Substitutions in an antibody Fv against a helix-turn-helix protein

The target is a helix-turn-helix protein from Propionibacteriales: MTPNLTEAEMAERRRVGATITELRKKAGWRADQFANHIGISRPYLSNIEAGRKPITKVLLARIADALDVPQIAIARPELFDQAA

The starting Fv, with VH and VL each numbered sequentially, is: VH: QVQLVQSGAEVKKPGSSVKVSCKASGGTFSNYRVGWVRQAPGQGLEWVGSVLPSFGTANYARKFQGRVTITADKSSNIAYMELTSLRFEDTAVYYCARRLWMIDPDGSPDNEDNRDVWGQGTTVTVSS VL: QSALTQPPSASGSPGQSVTISCTGTYNNVNFRELVSWYQQHAGKVPKLMIFEVSKRPSGVPDRFSGSKSGNTASLTVSGLQAEDEADYYCSSITVRKKLWVFGGGTKLTVL

Modelled complex:
Amino acid sequence: MTPNLTEAEMAERRRVGATITELRKKAGWRADQFANHIGISRPYLSNIEAGRKPITKVLLARIADALDVPQIAIARPELFDQAA
Amino acid sequence: QVQLVQSGAEVKKPGSSVKVSCKASGGTFSNYRVGWVRQAPGQGLEWVGSVLPSFGTANYARKFQGRVTITADKSSNIAYMELTSLRFEDTAVYYCARRLWMIDPDGSPDNEDNRDVWGQGTTVTVSS
Amino acid sequence: QSALTQPPSASGSPGQSVTISCTGTYNNVNFRELVSWYQQHAGKVPKLMIFEVSKRPSGVPDRFSGSKSGNTASLTVSGLQAEDEADYYCSSITVRKKLWVFGGGTKLTVL
């Protein structure tokens, strides 16, 4: 468990969240619709997009599938192979 | 422990319809998708369709589009699959399965043990 | 045909290891952590053995393991026992289209 984040880790979370927001909006999804579509709550999606919470490997897979993009367009999948 | 109990075996004529029920006991359909999967004699597993009871939306395999209707009543915890215009090749065991869909990192109600629960199957035989 | 291709059969001797493959046949999906494996003995309901590529439900022995590489997922059964003789199906979902896809199945024989 990593209770405190480095500045680099916080910046990466914000980048990933911003990427998700932009890809979702480009695909025409409102936040509430998209959260429902990928099987999470709207507050959780808000936290992901704002960089307040990290995504998981499973959530990355759901988001990438839903938006029809490769996972690497959102985040580097190899970083999650260590966290599991 | 959650169990899914399906209605009994059916023998039907070609051109007729069948409606199979699936009741959850010891648990609920909330936060889950309920899927229907069939298996013809000697064949593999084939998805028919699913419903997300919390939102009432259903999705069907293209092969069954137009002759299957899947519904769920979350208050009674019963899901239904109705297949119309039955053909001989619809003879199969039809399973319902409850699979976790809605996730929350802080509060998943079912962990790995209850993520995926299958009913006992309902044999539907189509013969003249 | 299934969008997930499995070999129709596999075999091994008791105590050995067998790997069953599952290959996606289209789109850019690398199975995306959404792969499950089911075991089905003759006349029985399918049982979930692996979910999210490599996770085991409680009660599934650790000699059952899952992995993926590119567009191929693998189920490895080590320390083969007679009771492992069954049909094995890989499965995946698509979130975009809400589909639940099964492979064609692999009949595992313990020699």
């Amino acid at each position: 468990m990593t209770p405190n984040l480095t500045e680099a880790e916080m910046a990466e979370r914000r980048r990933v969240g911003a990427t998700i927001t932009e890809l979702r909006k480009k695909a025409g999804w409102r936040a509430d619709q998209f959260a429902n579509h990928i099987g999470i709550s709207r507050p959780y999606l808000s936290n992901i997009e704002a960089g307040r919470k990290p995504i998981t490997k499973v959530l990355l897979a759901r988001i990438a599938d839903a938006l029809d993009v490769p996972q690497i367009a959102i985040a580097r999948p190899e970083l999650f192979d260590q966290a599991a | 422990q959650v169990q899914l109990v399906q209605s009994g075996a059916e023998v039907k004529k070609p051109g007729s319809s069948v409606k199979v029920s699936c009741k959850a006991s010891g648990g609920t359909f909330s936060n889950y998708r309920v899927g229907w999967v069939r298996q013809a004699p000697g064949q593999g597993l084939e998805w028919v369709g699913s419903v997300l009871p919390s939102f009432g939306t259903a999705n069907y395999a293209r092969k069954f589009q137009g002759r299957v209707t899947i519904t769920a009543d979350k208050s009674s915890n019963i899901a239904y699959m109705e297949l119309t215009s039955l053909r001989f090749e619809d003879t199969a065991v039809y399973y319902c399965a409850r699979r976790l869909w809605m996730i929350d990192p802080d509060g998943s109600p079912d962990n790995e043990d209850n993520r995926d629960v299958w009913g006992q199957g309902t044999t539907v035989t189509v013969s003249s | 045909q299934s969008a997930l291709t499995q070999p129709p059969s596999a075999s091994g001797s008791p105590g050995q290891s067998v790997t069953i493959s599952c290959t996606g046949t289209y789109n850019n999906v690398n199975f995306r952590e959404l792969v499950s494996w089911y075991q089905q003995h003759a006349g029985k309901v399918p049982k979930l053995m692996i979910f999210e590529v490599s996770k085991r439900p409680s009660g599934v022995p650790d000699r059952f393991s899952g992995s993926k590489s590119g567009n191929t997922a693998s189920l490895t059964v080590s320390g083969l026992q007679a009771e492992d003789e069954a049909d094995y199906y890989c499965s995946s979902i698509t979130v975009r289209k809400k589909l639940w896809v099964f492979g064609g199945g692999t009949k595992l024989t313990v020699l």

All structures here are models, and every effect on binding is a computed estimate that no experiment has tested.

What happens if the starting design takes VH F55S and I103Y together with VL R32G and E33D? VH F55 rests on target N36, while VH I103 forms a backbone-to-backbone hydrogen bond with target G39 and lies against I40 and R62. VL R32 grazes target Q71, and VL E33 sits on A61. The set is predicted to be very harmful, and the model can no longer place the Fv reliably. Losing the ring at VH 55 or crowding VH 103 could be responsible, but the substitutions cannot be separated. The starting design remains the incumbent, the best design so far and the base for each new step.

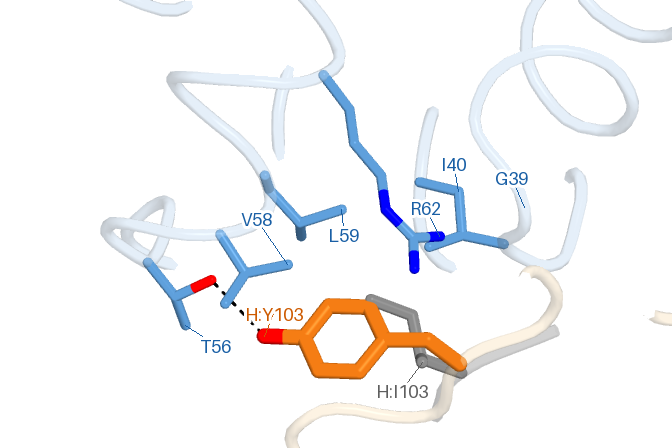
VH I103Y is shown near target G39, I40 and R62, with the old side chain gray, the new one orange and target residues blue. Each close-up shows one of several predicted models, with close polar atoms joined by dashes; the text counts only contacts that most of the models share.

Can VL N28W matter, when this CDR-L1 asparagine has no lasting contact with the target? It is predicted to be helpful, and the variant becomes the incumbent. The tryptophan makes no lasting contact either, but VL N30 now lies against target A64 and VH P105 reaches K53, while VH I103 loses I40. The benefit may be indirect, with the large ring changing how the loop settles.

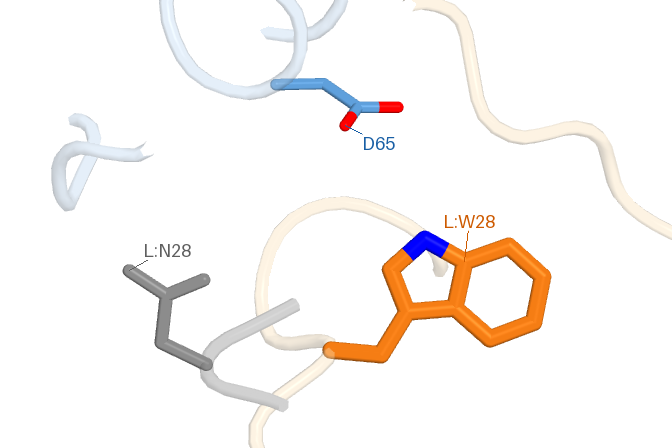
VL N28W is shown with target D65, the old binder overlaid on the new pose.

How does the incumbent respond to VH I103K and P105L with VL N30I and L34F? VH I103 holds target G39 and R62, and VH P105 leans on Y44 and K53. VL N30 touches target A64 and D65 and hydrogen-bonds to Q71, while VL L34 covers A61. The prediction is that this step is severely harmful, leaving no dependable pose, and it is dropped. Lysine would bring positive charge close to target R62, and isoleucine cannot make asparagine's side-chain hydrogen bonds. Either might contribute.

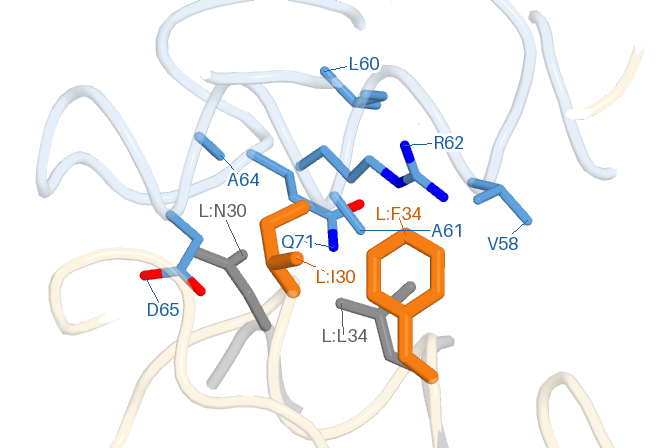
VL N30I and L34F are overlaid on the earlier pose near target A61, A64, D65 and Q71.

What about VH D104W and P105V with VL I93Y and T94Y? In CDR-H3, D104 only brushes target Y44, and P105 lies on Y44 and K53. The two CDR-L3 residues sit at the fringe of target D65. Together the substitutions are predicted to be strongly harmful, and the incumbent stays. With no trustworthy complex to inspect, one can only suggest that so much added bulk reshapes the two loops.

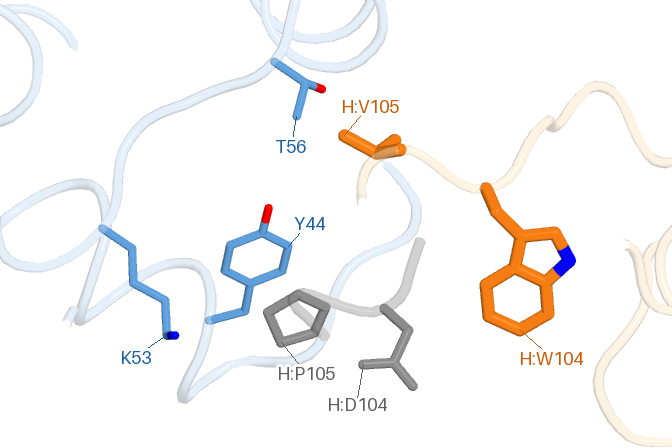
VH P105V and D104W are overlaid on the earlier pose beside target Y44, K53 and T56.

How do VH F55L, VL N30D and VL E33Q fare? The old residues meet the target at N36, at A64, D65 and Q71, and at A61, respectively. This combination is predicted to be very harmful, gives no settled binding mode and is discarded. Aspartate has nearly the shape of asparagine, but it replaces a hydrogen-bond donor with a negative charge beside target D65. That is a plausible cause, though it is not tested alone.

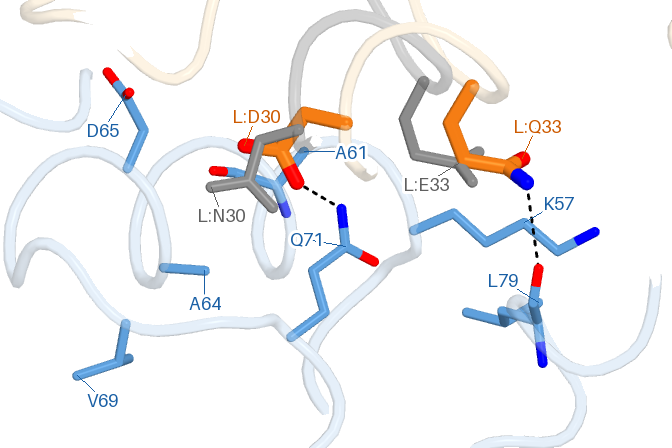
VL N30D and E33Q are shown with target A61, A64, D65 and Q71.

What follows from VH L52I and I103L with VL L34G and R96E? VH L52 skims target N36, and VH I103 engages G39 and R62. VL L34 rests on target A61, and VL R96 on D68. The step is predicted to be deeply harmful, with no credible pose, so nothing is kept. The VH substitutions merely exchange isomers. The likelier suspects are in VL, where glycine removes a hydrophobic side chain and glutamate faces the like charge of target D68.

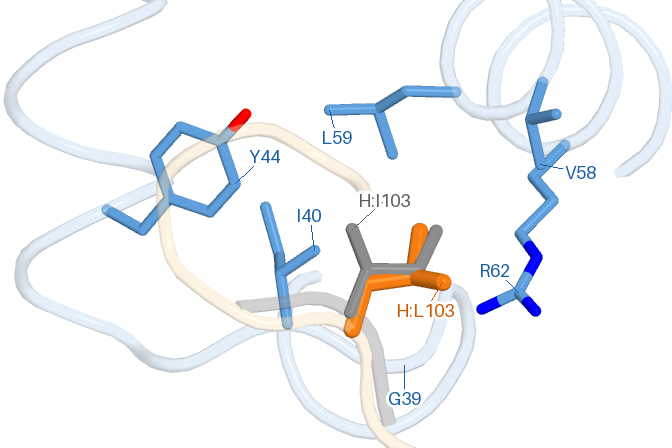
VH I103L is shown among target G39, I40, V58, L59 and R62.

What does VL L34I do by itself, given that the leucine sits on target A61? It is predicted to be harmful, and the leucine stays. Isoleucine touches target V58 instead, and VL N30 loses its packing on A64 and D65. Since the two side chains are equally large and similarly hydrophobic, shape probably matters here: branching next to the backbone may shift CDR-L1 along the target helix.

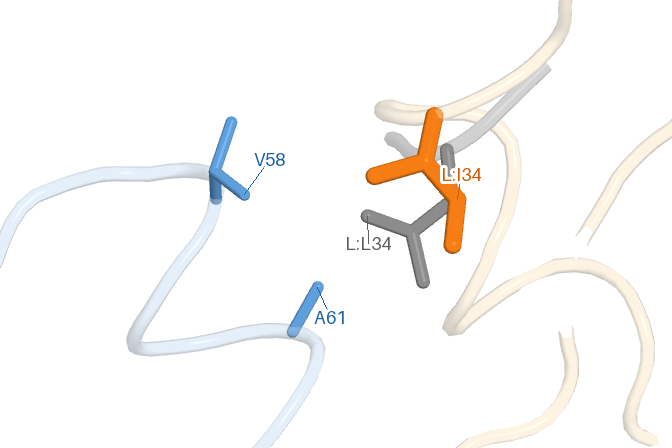
VL L34I is shown beside target V58 and A61.

And what of VL S54T, at a CDR-L2 serine that makes no persistent target contact? This one is predicted to be harmless, with no real gain, so the incumbent is unchanged. Threonine also stays clear of the target, and its extra methyl group presumably has little to act on.

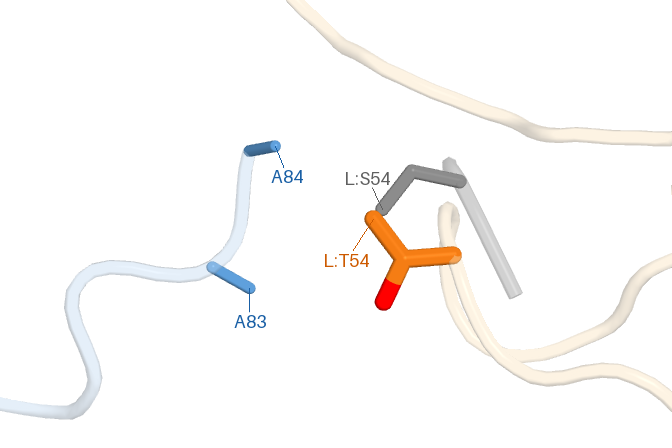
VL S54T is shown with target A83 and A84.

Where do VH F55R and D104E with VL L34Y and E52Y lead? VH F55 lies on target N36 and VH D104 just reaches Y44, while VL L34 and E52 meet target A61 and V58. The predicted effect is very harmful, and the variant, which finds no reliable pose, is set aside. Two tyrosines may overfill the space along that helix, although the VH substitutions could equally be at fault.

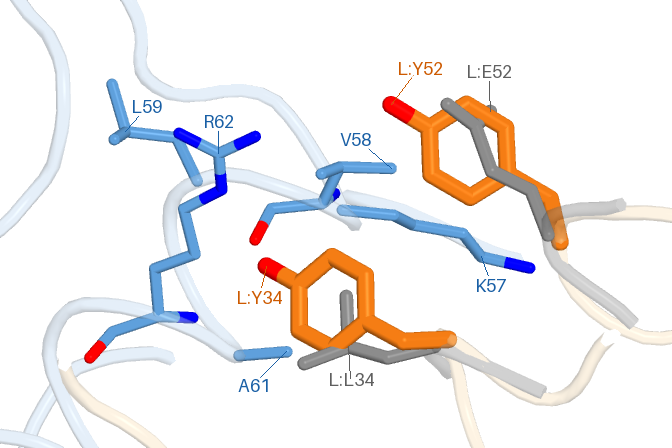
VL L34Y and E52Y are overlaid on the earlier pose near target V58, A61 and R62.

What comes of VL V29I, R32P and E33F, all in CDR-L1? Neither VL V29 nor R32 holds a steady contact in the incumbent, and VL E33 sits against target A61. The trio is predicted to be helpful and is carried forward. VL I29 now reaches target V69 and P70, and VL F33 keeps A61 while adding Q71. Longer or larger nonpolar side chains seem to suit this largely uncharged patch. VL P32 stays off the target but may stiffen the loop, and the credit belongs to the group.

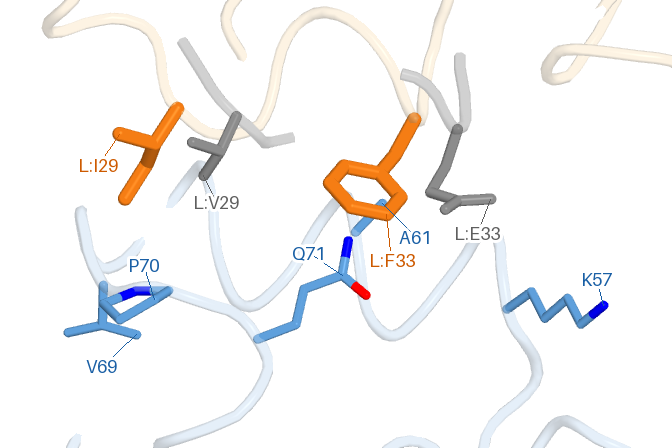
VL E33F and V29I are shown with target A61, V69, P70 and Q71.

How about VH S54T with VL I93F, T94K and L99R? VL I93 and T94 only graze target D65, and the other two have no regular contact. These substitutions are predicted to be helpful, giving a new incumbent. The new side chains are no more engaged than the old ones. Elsewhere VL W28 gains a hydrogen bond to target D65, while VL R96 loses a backbone hydrogen bond to that residue and VL V95 loses target I38. Added positive charge might suit the acidic D65 and D68, but the contacts do not clearly explain the gain.

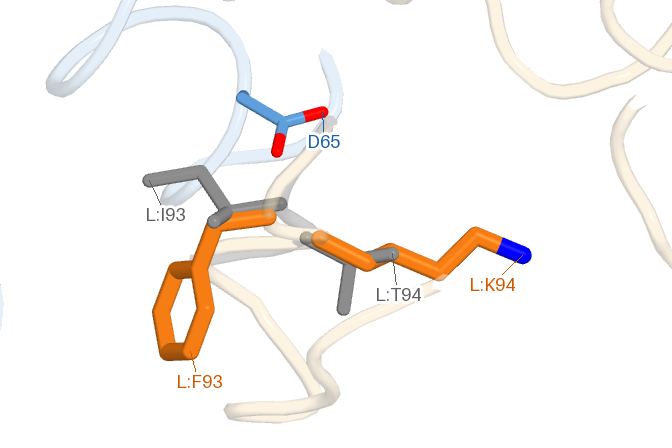
VL I93F and T94K are shown near target D65.

What if VH M102Q and I103E are joined by VL K94N and V95H? VH M102 lies on target G39 and I40, and VH I103 bonds to the G39 backbone while touching I40 and R62. VL K94 is at the edge of target D65. VL V95 makes backbone hydrogen bonds to target H37 and D65 and nestles against R62, D65 and A66. The step is predicted to be severely harmful and is rejected, as no convincing complex forms. Polar groups replace nonpolar ones at the heart of the interface, where shedding their water is probably costly.

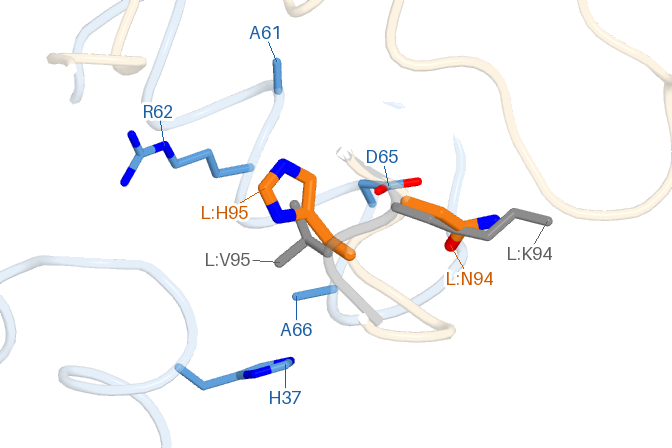
VL V95H and K94N are overlaid on the earlier pose near target H37, R62, D65 and A66.

What is the effect of VH F55W, I103L and P105A with VL F33Y? VH F55 touches target N36, VH I103 holds G39, I40 and R62, VH P105 leans on Y44, and VL F33 now rests on Q71. The set is predicted to be harmless but no improvement, so the incumbent stands. VH W55 adds a hydrogen bond to target N36, VH L103 keeps the old contacts and adds V58, and VL Y33 stays on Q71. VH A105 lets go of target Y44. Gains and losses may cancel, or each may be small. Leucine is evidently tolerable at VH 103, which points away from it as the cause of the earlier collapse.

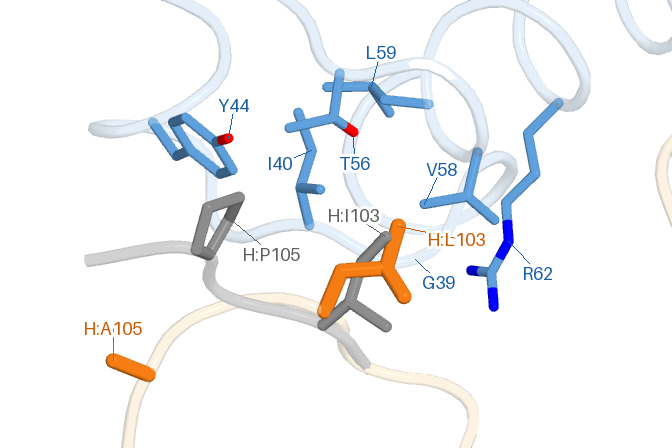
VH I103L and P105A are shown with target G39, I40, Y44, V58 and R62.

How does the design take VH F55Y with VL I29F and E52V? The old residues contact the target at N36, at V69 and P70, and at V58, respectively. The prediction here is harmful, and the substitutions are not kept. Yet all those contacts survive, and VL F29 even adds target D68. The contacts leave this result unexplained, and touching more of the target need not mean fitting it better.

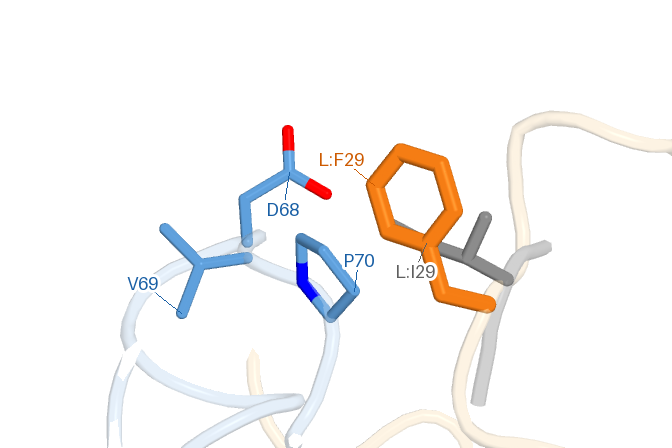
VL I29F is shown against target D68, V69 and P70.

What do VH R33I, L52I, R115M and D116E bring? VH L52 brushes target N36, while R33 in CDR-H1 and R115 and D116 in CDR-H3 have no sustained contact. The group is predicted to be helpful and becomes the incumbent. None of the new residues holds on to the target, but VH W101 gains target H37, VH I103 gains L59, and VL K98 hydrogen-bonds to the H37 backbone. Replacing two arginines with nonpolar residues may help CDR-H3 seat itself, though no single substitution can be credited.

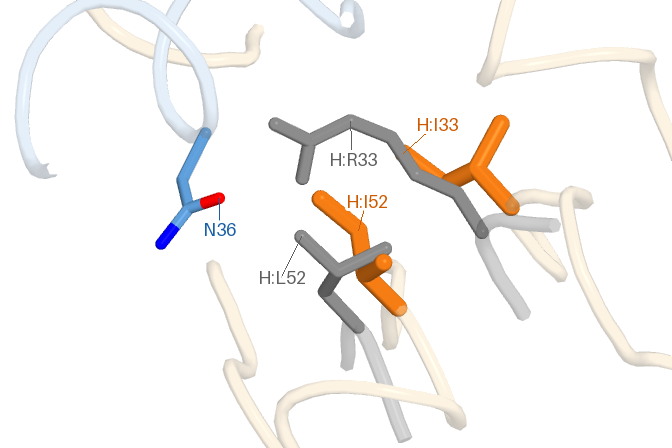
VH L52I and R33I are shown with target N36.

That incumbent is the best design overall, and is predicted to be far better than the start: VH: QVQLVQSGAEVKKPGSSVKVSCKASGGTFSNYIVGWVRQAPGQGLEWVGSVIPTFGTANYARKFQGRVTITADKSSNIAYMELTSLRFEDTAVYYCARRLWMIDPDGSPDNEDNMEVWGQGTTVTVSS VL: QSALTQPPSASGSPGQSVTISCTGTYNWINFPFLVSWYQQHAGKVPKLMIFEVSKRPSGVPDRFSGSKSGNTASLTVSGLQAEDEADYYCSSFKVRKKRWVFGGGTKLTVL

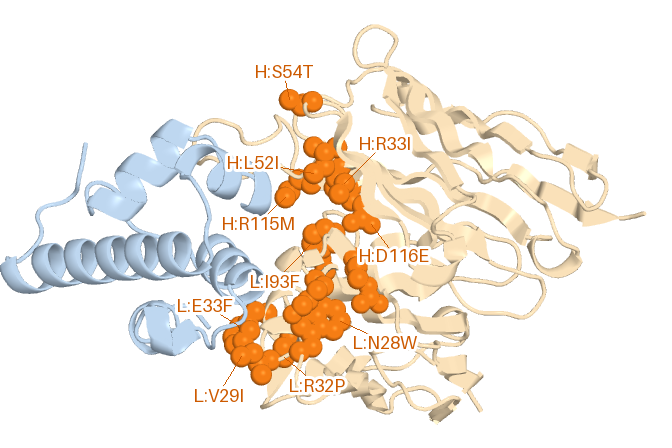
The whole final complex is shown with the target pale blue, the binder pale orange and side chains that differ from the start as orange spheres.

The predictions favor a nonpolar CDR-H3 core, with VH W101, M102 and I103 covering target H37 to I40 and R62. VH 103 suits isoleucine or leucine, its backbone bonded to target G39. Beside it, VH D104 hydrogen-bonds to target S41 in the final model. From CDR-L3, the compact VL V95 fits against target R62, D65 and A66, and VL K98 offers hydrogen bonds to H37.

In CDR-L1, the preferred design has tryptophan at VL 28 bonding to target D65, isoleucine at VL 29 on V69 and P70, and a neutral amide at VL 30 by A64 and D65. It also has an aromatic ring at VL 33 on target Q71 and leucine at VL 34 on A61. An aromatic residue at VH 55 covers target N36, and positions with little direct contact can still matter.

The clearest substitution to avoid is isoleucine at VL 34. On weaker evidence, drawn from grouped substitutions, the predictions also disfavor polar or charged side chains in the nonpolar core, acidic ones facing target D65 and D68, and extra bulk at VL 34 or VH 104 and 105.